# Antibody variants against a probable nuclease-like protein

The target is a probable nuclease-like protein from Hyphomicrobiales.

Target sequence: MRRKALPALFAALAIVHDSAGAADYSGRARVIDGDTISIRNQRIRIAAIDACERDQTGLKDGKLWRCGVAARSYLGKMIDGQHVRCDTIDQDQYRRLVGQCFIGDVDIGLAMVKAGLAEAMLRYLPATHSISEVEYGQAESRAREGGFGMWSAEIESPHEYRRSKPSRIP

Starting antibody Fv, numbered sequentially along each chain: VH: EVQLVQSGAEVKKPGSSVKVSCKASGGSISDDAISWVRQAPGQGLEWMGVILSSKGYDNYAQKFQGRVTITADESTSTAYMELSSLRSEDTAVYYCADEGYKSHRLESWGQGTLVTVSS VL: NFMLTQPHSVSESPGKTVTISCTRSSGSIGSDPVQWYQQRPGSAPTTVIYENSKRPSGVPDRFSGSIDSSSNSASLTISGLKTEDEADYYCQSVDKSVNSLVFGGGTKLTVL

A model of the two together, with the target as the first chain:
């Protein structure tokens, strides 16, 4: 099974190792970017998706399209005024929490994929995760077929965008 | 583009552990998925596991579950693969490689690290 | 869980064309992208085909890849065979049920 040994010292203080990994995080969320939120100052990466980076752009119908802004805005509108609950999938106490996040029974990550504002990314999750690969795969296929969001744009994938940028010193 | 440089060859006794390093240059290890693949003498390629540290993910082949640990140190741009409870059949060249996001192809490979487990 | 089966060896003369097969044991070959690697003795593998049929920059167009749903296989074809093409060739795909990379057993290409 997977074991994440990270340099972050935060997890070294987790005496209750199993209960910390099973803990739900819930409350009013703040959007960080298209695949990251904060609940009670804890950053949570939304599992199984990869959204455009904040500054990522492309061309949509020949016009500039700010896909990172679109992804962040869509996520913000979805969670605005809502109670968000995240179930932790990975116990990476050393780096960051990764979780499947919900509003009621609505899967936030799946909604981002359906809107064409994130790609499904399940390849790297531990094999024991409970997220439906079929459901996410079908959602992405439908978004591609319907030309939603990034699927009607000339744009690098979020991953290729990150790799194409030099180490920036802003 | 990304160059991966691995640590040197090792000779180990059965029952011990080995930790191979894989240092990235010309890019960031945190943005790449790093897979580990081994090749026993005269044999084929065998995938061991992967880490994508920027997303907090790792995953291991079932065969190695419980014996292999893959980690990354972003401050040094170095990934590590540790294999425990070594046996003679673990004698192999161990490669790290960065994994393409969509294709899952192994794009850039390290030079390989020979680990010899002598009984 | 699926396996990828390749012939152990193939041989052909310079200037001719060789095809190396990669047969998937279960599930569709088209469900997951297929990569092809070349490995010369003493060296790490390098990609010659990715996503079934795409060539990385620097790989000559005499290398081509295809998939065939009826035989559930992928093929690497090398035309205009040169002596420097003598190497081991591996196909690779992804088993999404266990999120693992799967390699074929490898094919030794001899150019005589």
């Amino acid at each position: 099974m997977r074991r994440k040994a990270l340099p972050a010292l935060f997890a070294a203080l987790a005496i209750v190792h199993d209960s910390a990994g099973a803990a739900d995080y819930s409350g009013r969320a703040r959007v960080i970017d298209g695949d990251t939120i904060s609940i009670r100052n804890q950053r949570i990466r939304i599992a199984a998706i990869d959204a455009c980076e904040r500054d990522q752009t492309g061309l949509k119908d020949g016009k500039l399209w700010r896909c990172g802004v679109a992804a962040r805005s869509y996520l913000g509108k979805m969670i605005d005024g809502q109670h968000v609950r995240c179930d932790t999938i990975d116990q990476d106490q050393y780096r960051r929490l990764v979780g499947q996040c919900f509003i009621g029974d609505v899967d936030i990550g799946l909604a981002m994929v359906k809107a064409g504002l994130a790609e499904a990314m399940l390849r790297y999750l531990p094999a024991t995760h409970s997220i439906s690969e079929v459901e996410y795969g079908q959602a992405e296929s439908r978004a591609r077929e319907g030309g939603f969001g990034m699927w009607s744009a000339e744009i690098e994938s979020p991953h290729e965008y990150r790799r194409s940028k030099p180490s920036r010193i802003p | 583009e990304v160059q991966l440089v691995q640590s040197g060859a090792e000779v180990k006794k059965p029952g011990s552990s080995v930790k191979v390093s894989c240092k990235a240059s010309g890019g960031s290890i945190s943005d790449d998925a790093i897979s580990w693949v081994r090749q026993a003498p005269g044999q084929g390629l065998e995938w061991m596991g992967v880490i994508l540290s920027s997303k907090g993910y790792d995953n291991y082949a079932q065969k190695f579950q419980g014996r292999v640990t893959i980690t990354a140190d972003e401050s040094t741009s170095t990934a590590y693969m540790e294999l425990s409870s070594l046996r003679s059949e673990d004698t192999a060249v161990y490669y790290c490689a960065d994994e393409g996001y969509k294709s899952h192809r192994l794009e850039s490979w390290g030079q390989g690290t020979l680990v010899t487990v002598s009984s | 869980n699926f396996m990828l089966t390749q012939p152990h060896s193939v041989s052909e003369s310079p200037g001719k064309t060789v095809t190396i097969s990669c047969t998937r044991s279960s599930g569709s070959i088209g469900s997951d992208p297929v990569q092809w690697y070349q490995q010369r003795p003493g060296s790490a593998p390098t990609t010659v085909i990715y996503e079934n049929s795409k060539r990385p920059s620097g790989v000559p167009d005499r290398f081509s890849g295809s998939i065939d749903s009826s035989s559930n296989s992928a093929s690497l074809t090398i035309s205009g065979l040169k002596t420097e093409d003598e190497a081991d060739y591996y196909c690779q795909s992804v088993d999404k049920s266990v999120n693992s990379l799967v390699f074929g057993g490898g094919t030794k290409l001899t150019v005589l």

All structures and effects on binding here are a prediction model's estimates, presumably reasonable but never measured.

## Trial 1: heavy-chain A33->V

Heavy-chain A33, in CDR-H1, rests against target Y124. What happens when its methyl group gives way to the branched side chain of valine?

The variant is predicted to bind worse than the starting design, which remains the parent, the best design so far and the base for the next mutation. No reliable pose emerges, so the new contacts are unknown. Branching close to the backbone may fit awkwardly beside the target's ring.

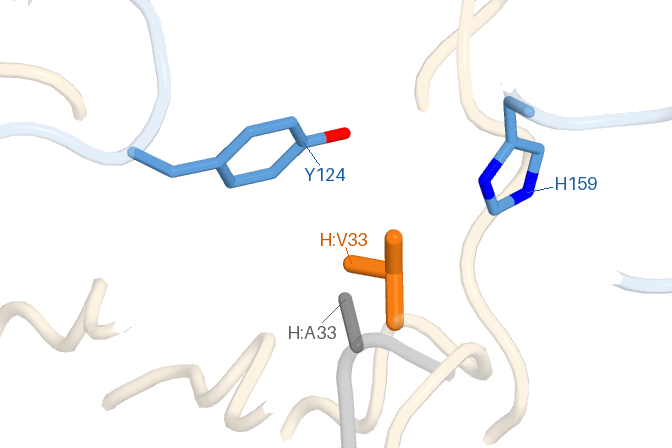
Heavy-chain A33->V near target Y124 and H159, with the old side chain in gray, the new one in orange and target residues in blue. Each close-up shows one of several predicted models, with close polar atoms joined by dashes; the description keeps to bonds found in a majority of the models.

## Trial 2: heavy-chain G56->R

In CDR-H2, heavy-chain G56 only grazes target D90 and D92. How does a positively charged arginine fare near these acids?

Predicted affinity falls, and the parent stays. The complex is too uncertain to show whether a salt bridge forms. The loop may need glycine's small size or backbone freedom.

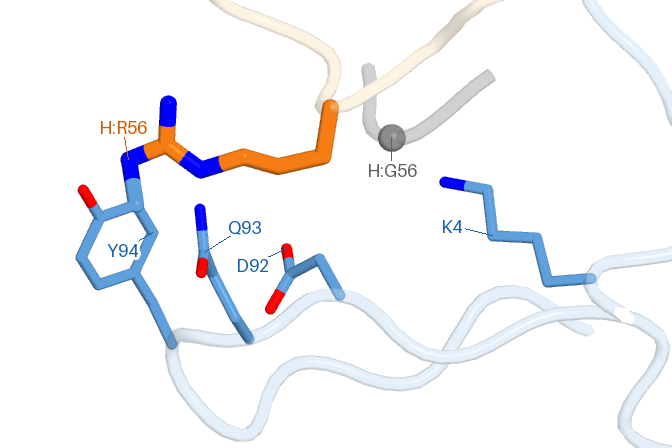
Heavy-chain G56->R with target K4, D92, Q93 and Y94.

## Trial 3: heavy-chain A33->P

Heavy-chain A33 still lies against target Y124. What does proline, whose side chain closes onto the backbone, do here?

The calculation favors it, and this variant becomes the parent. P33 keeps the contact with target Y124, while heavy-chain D31 now meets target R162 and the backbone of heavy-chain G100 hydrogen-bonds to target Y124. Proline may steady CDR-H1 in a useful shape while fitting more compactly than valine.

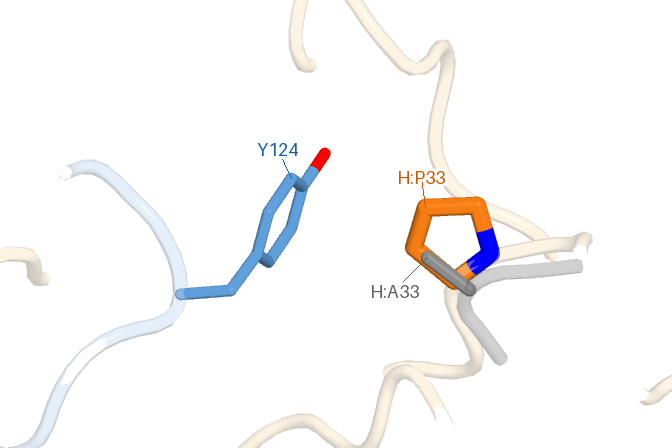
Heavy-chain A33->P beside target Y124.

## Trial 4: heavy-chain D58->K

Heavy-chain D58, in CDR-H2, makes only faint contact with target Y124, L125 and P126. What follows from reversing its charge?

Predicted affinity rises, and the mutation is carried forward. K58 forms a salt bridge with target D90 and a hydrogen bond to the backbone of target Q91, although the bond from heavy-chain G100 to target Y124 disappears. The likely gain is a long, positive side chain reaching an acid that aspartate would repel.

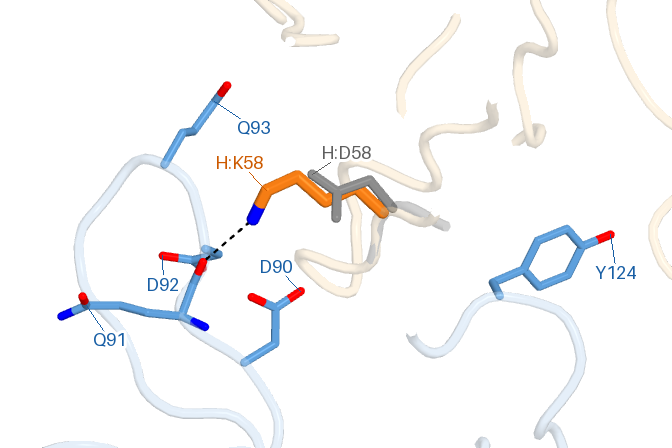
Heavy-chain D58->K with target D90, Q91, D92, Q93 and Y124.

## Trial 5: heavy-chain K102->H

In CDR-H3, heavy-chain K102 sits near target R144, another positive charge. Does a shorter, mostly neutral histidine change the picture?

This variant is inferior by the score and is set aside. H102 hydrogen-bonds to target E119 and touches M121, but the antibody shifts. Despite some new contacts elsewhere, heavy-chain V50 leaves target Y124, heavy-chain L52 leaves target M121, and heavy-chain K55 loses its salt bridge to target D35. These CDR-H2 losses may outweigh any relief from repulsion.

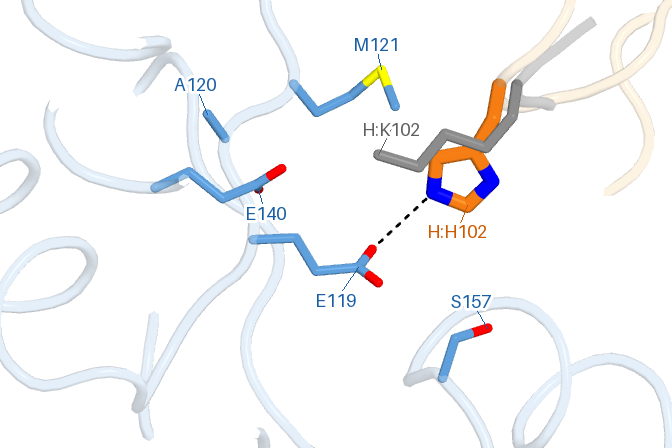
Heavy-chain K102->H with target E119, A120, M121, E140 and S157.

## Trial 6: heavy-chain L52->F

Heavy-chain L52, in CDR-H2, nestles against target M121 and Y124. How does this hydrophobic patch respond to an aromatic ring?

The predicted effect is negative, so leucine stays. F52 touches the same two residues, but other contacts rearrange. Heavy-chain D32 and E74 pick up target H159 and Y94, respectively, while heavy-chain D31 and Y101 lose their packing against target R162 and Y124. The larger ring may nudge its neighbors out of place without finding a new partner itself.

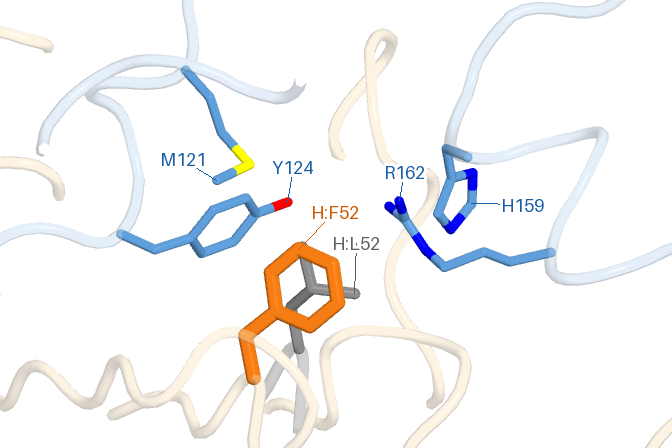
Heavy-chain L52->F with target M121, Y124, H159 and R162.

## Trial 7: heavy-chain H104->G

Heavy-chain H104, in CDR-H3, leans on target R123 and hydrogen-bonds to Y124. What comes of removing its side chain?

The variant is predicted to bind better and becomes the parent. G104 hardly reaches target R123, but heavy-chain K102 now contacts target M121, bonds to the backbone of A120 and uses its own backbone to bond to Y124. It also no longer sits close to target R144.

In exchange, heavy-chain Y101 loses a backbone bond to target Y124, and light-chain L101 loses its packing against target R123. Glycine probably gives CDR-H3 the room or flexibility to settle more favorably.

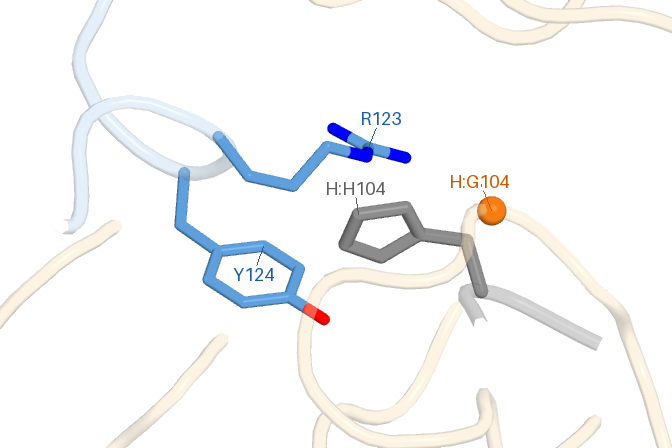
Heavy-chain H104->G beside target R123 and Y124.

## Trial 8: heavy-chain G100->V

Heavy-chain G100, also in CDR-H3, just brushes target Y124. Does adding a valine side chain matter?

The result is superior by the score, and valine joins the parent. V100 still makes only marginal contact with target Y124, and heavy-chain K55 stops touching target M121. The contacts do not explain the gain, though valine might restrict the loop's motion.

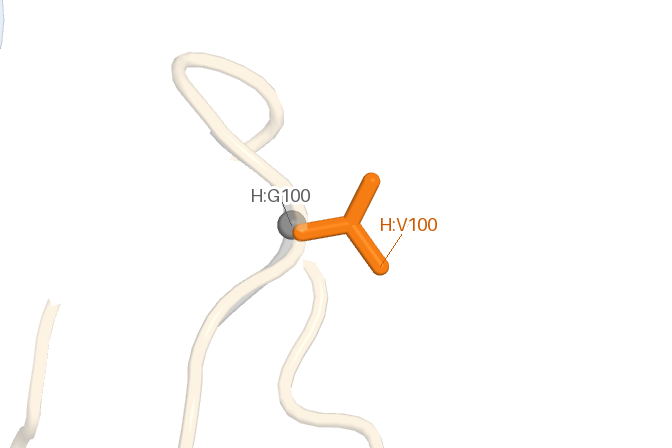
Heavy-chain G100->V, with no target residue near enough to be drawn.

## Trial 9: heavy-chain N59->W

Heavy-chain N59, in CDR-H2, lies along target L125, P126 and A127 and hydrogen-bonds to the A127 backbone. What does the broad ring system of tryptophan bring?

Predicted affinity falls sharply, and the parent is kept. The variant has no dependable pose. Tryptophan is plausibly too large for this close fit and unable to reproduce asparagine's hydrogen bond.

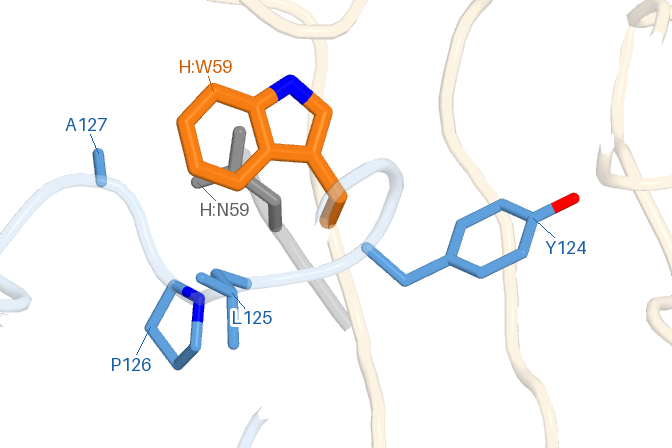
Heavy-chain N59->W with target Y124, L125, P126 and A127.

## Trial 10: light-chain N99->L

In CDR-L3, light-chain N99 hydrogen-bonds to the backbone of target L122, R123 and L125. It also rests against R123 and bonds to it through its own backbone. How does leucine, similar in size but nonpolar, compare?

Leucine is disfavored by the calculation and is dropped. L99 keeps the packing and its own backbone bond to target R123, but the bonds to the target's backbone vanish, and light-chain V98 loses contact with target A127. This stretch of backbone appears to need a polar partner.

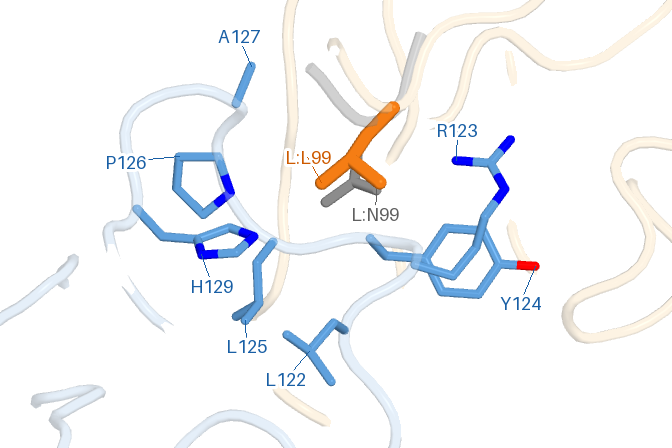
Light-chain N99->L with target L122 through A127 and H129.

## Trial 11: heavy-chain Y101->P

Heavy-chain Y101, in CDR-H3, hydrogen-bonds to target D50 and sits against M121, Y124 and H159. What is the effect of proline in this loop?

The variant is predicted to bind worse, so tyrosine remains. P101 retains only the contact with target H159. Heavy-chain D32 gains a hydrogen bond to that histidine, while light-chain N99 loses its bond to the backbone of target R123. Proline presumably cannot replace the reach of the ring and its hydroxyl.

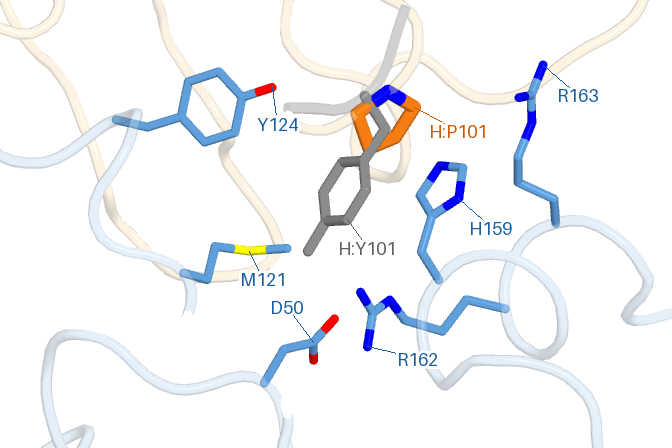
Heavy-chain Y101->P with target D50, M121, Y124, H159, R162 and R163.

## Trial 12: light-chain V98->A

Light-chain V98, in CDR-L3, touches target A127. What happens when it is trimmed to alanine?

Predicted affinity is about the same, and the parent keeps valine. A98 scarcely reaches target A127, and heavy-chain Y101 loses its packing against target Y124. The valine contact seems to contribute little.

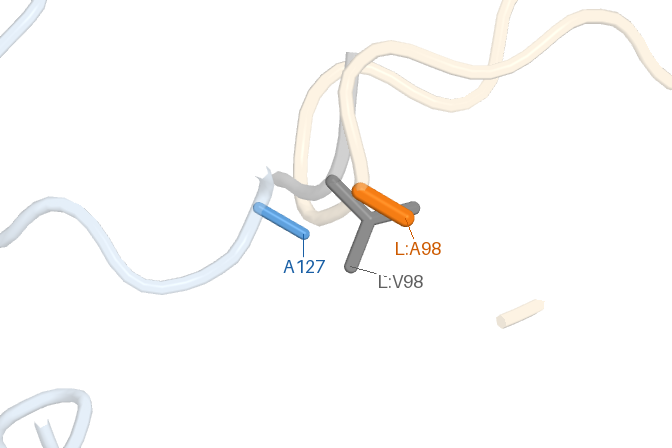
Light-chain V98->A beside target A127.

## Trial 13: light-chain L101->F

In the parent, light-chain L101 of CDR-L3 only skims target R123. Does phenylalanine make a difference?

The predicted effect is roughly neutral, and the mutation is not adopted. F101 does lie against target R123, as aromatic rings often do with arginine. The added contact may be too weak to matter, or offset by the cost of fitting the ring.

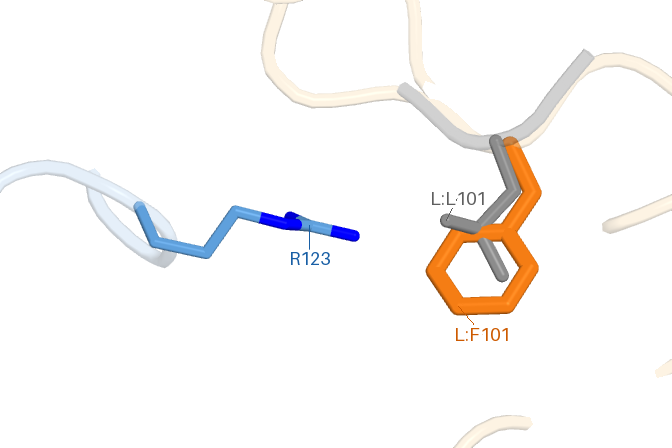
Light-chain L101->F beside target R123.

## Trial 14: heavy-chain E99->W

Heavy-chain E99, in CDR-H3, forms a salt bridge with target R123 and both touches and hydrogen-bonds to Y124. How does a large aromatic side chain do in its place?

The calculation strongly disfavors it, leaving the parent unchanged. The antibody cannot be placed with confidence. Tryptophan lacks the charge that pairs with target R123, and its bulk may add crowding.

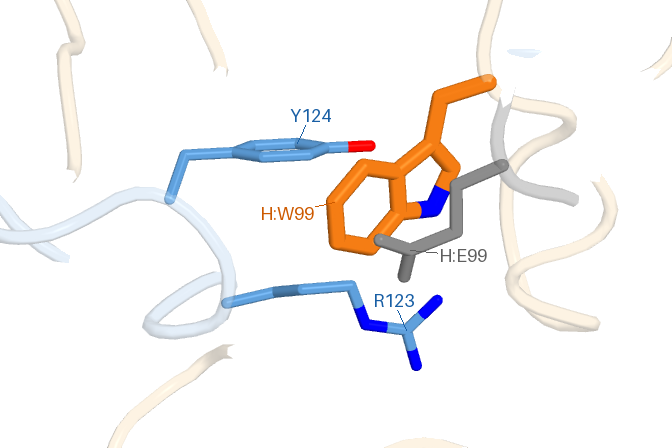
Heavy-chain E99->W with target R123 and Y124.

## Trial 15: heavy-chain P33->F

Heavy-chain P33 sits against target Y124. What if that tyrosine meets a phenylalanine instead?

The variant is far inferior by the score, and proline stays. F33 reaches both target Y124 and H159. Meanwhile, heavy-chain L52 loses target Y124, and heavy-chain K55 loses its backbone bond to target R45.

Heavy-chain Y101 gains a bond to target E119, and heavy-chain K102 leaves target M121 for a salt bridge with E140, near the like charge of R144. The ring probably forces the surrounding loops into a poorer arrangement.

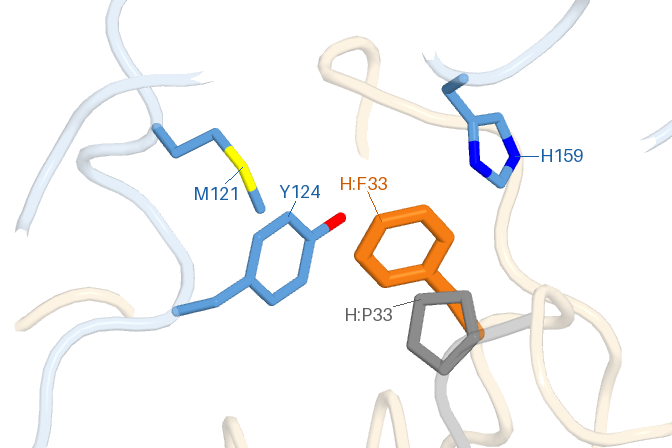
Heavy-chain P33->F with target M121, Y124 and H159.

## Trial 16: heavy-chain N59->G

Heavy-chain N59 contacts target L125 through A127 and bonds to the A127 backbone. How does the smallest residue fare here?

The variant is predicted to bind much worse and is discarded. G59 has no lasting contact with the target, and the pose moves. Heavy-chain S54 and K55 lose contacts with target R45, and heavy-chain K58 loses its salt bridge to target D90. Together with the tryptophan result, this suggests that asparagine's size and hydrogen bond help anchor CDR-H2.

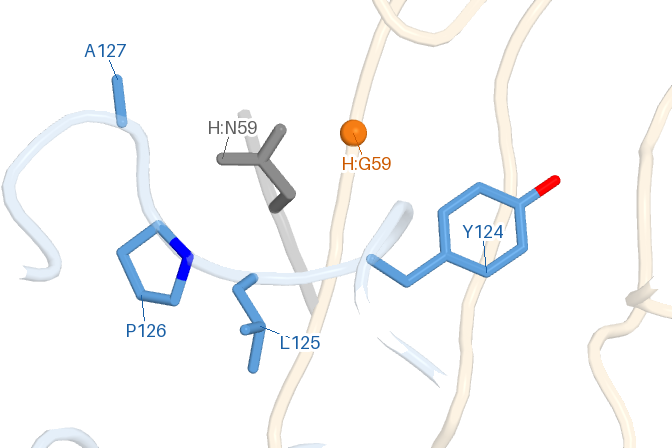
Heavy-chain N59->G with target Y124, L125, P126 and A127.

## Trial 17: heavy-chain E99->T

Heavy-chain E99 pairs with target R123 and hydrogen-bonds to Y124. What happens with threonine, which is polar but short and uncharged?

The predicted effect is strongly negative, so glutamate is retained. T99 still touches target Y124 but makes neither polar interaction. Heavy-chain V100 gains a backbone bond to that tyrosine, while heavy-chain Y101 and K102 lose contacts with it and heavy-chain Y57 leaves target M121. Both replacements for E99 remove its carboxylate, which points to that group as the likely requirement.

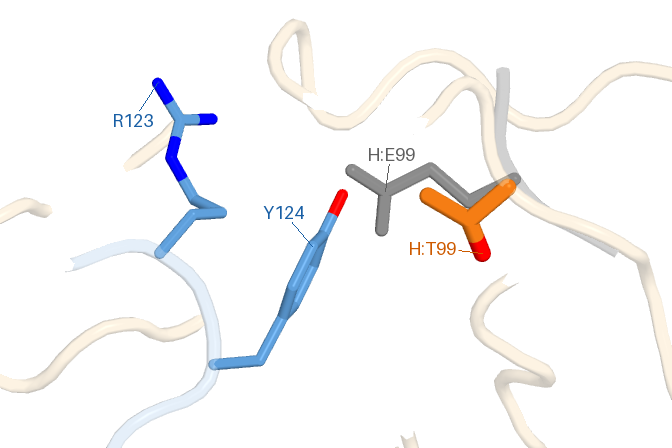
Heavy-chain E99->T with target R123 and Y124.

## The design with heavy-chain A33->P, D58->K, G100->V and H104->G

The best design overall is the variant from trial 8. It is predicted to bind far better than the starting antibody, and its interface is modelled with confidence.

Final sequence: VH: EVQLVQSGAEVKKPGSSVKVSCKASGGSISDDPISWVRQAPGQGLEWMGVILSSKGYKNYAQKFQGRVTITADESTSTAYMELSSLRSEDTAVYYCADEVYKSGRLESWGQGTLVTVSS VL: NFMLTQPHSVSESPGKTVTISCTRSSGSIGSDPVQWYQQRPGSAPTTVIYENSKRPSGVPDRFSGSIDSSSNSASLTISGLKTEDEADYYCQSVDKSVNSLVFGGGTKLTVL

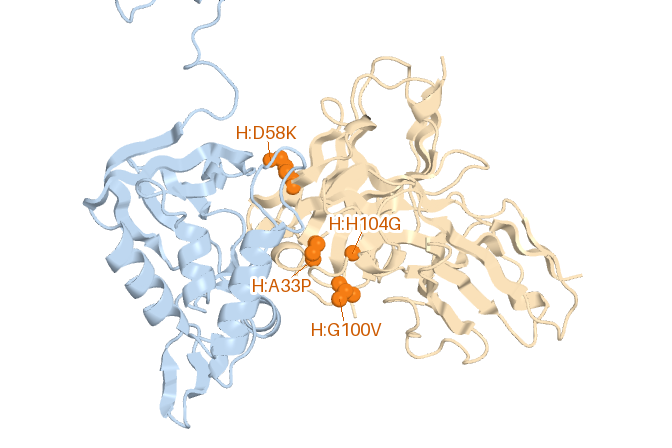
The whole final complex, with the target in pale blue, the antibody in pale orange and the side chains that differ from the start as orange spheres.

## What this target wants from a binder

The predictions favor a binder that closely surrounds target M121 through A127. Heavy-chain P33, V50, L52, Y57 and Y101 enclose target Y124, with a compact residue preferred at 33, leucine over phenylalanine at 52, and tyrosine over proline at 101. The same segment calls for polar partners: glutamate at heavy-chain 99 for target R123 and Y124, and asparagines at heavy-chain 59 and light-chain 99 for the target's backbone.

Around this core, the favored design matches charges. Heavy-chain K55 pairs with target D35 and D50, heavy-chain K58 with target D90, and heavy-chain K102 with target E119, while heavy-chain D31 and D32 meet target R162 and R163. Of these binder positions, only 58 and 102 are tested by mutation. The calculation also prefers valine at heavy-chain 100 and glycine at 104, possibly for loop shape, and is indifferent to the mutations tried at light-chain 98 and 101.

The predictions argue against valine or phenylalanine at heavy-chain 33, added bulk at heavy-chain 52, 56, 59 or 99, and removal of the central polar groups. The largest predicted losses come from replacing heavy-chain N59 or E99 and from putting phenylalanine at heavy-chain 33.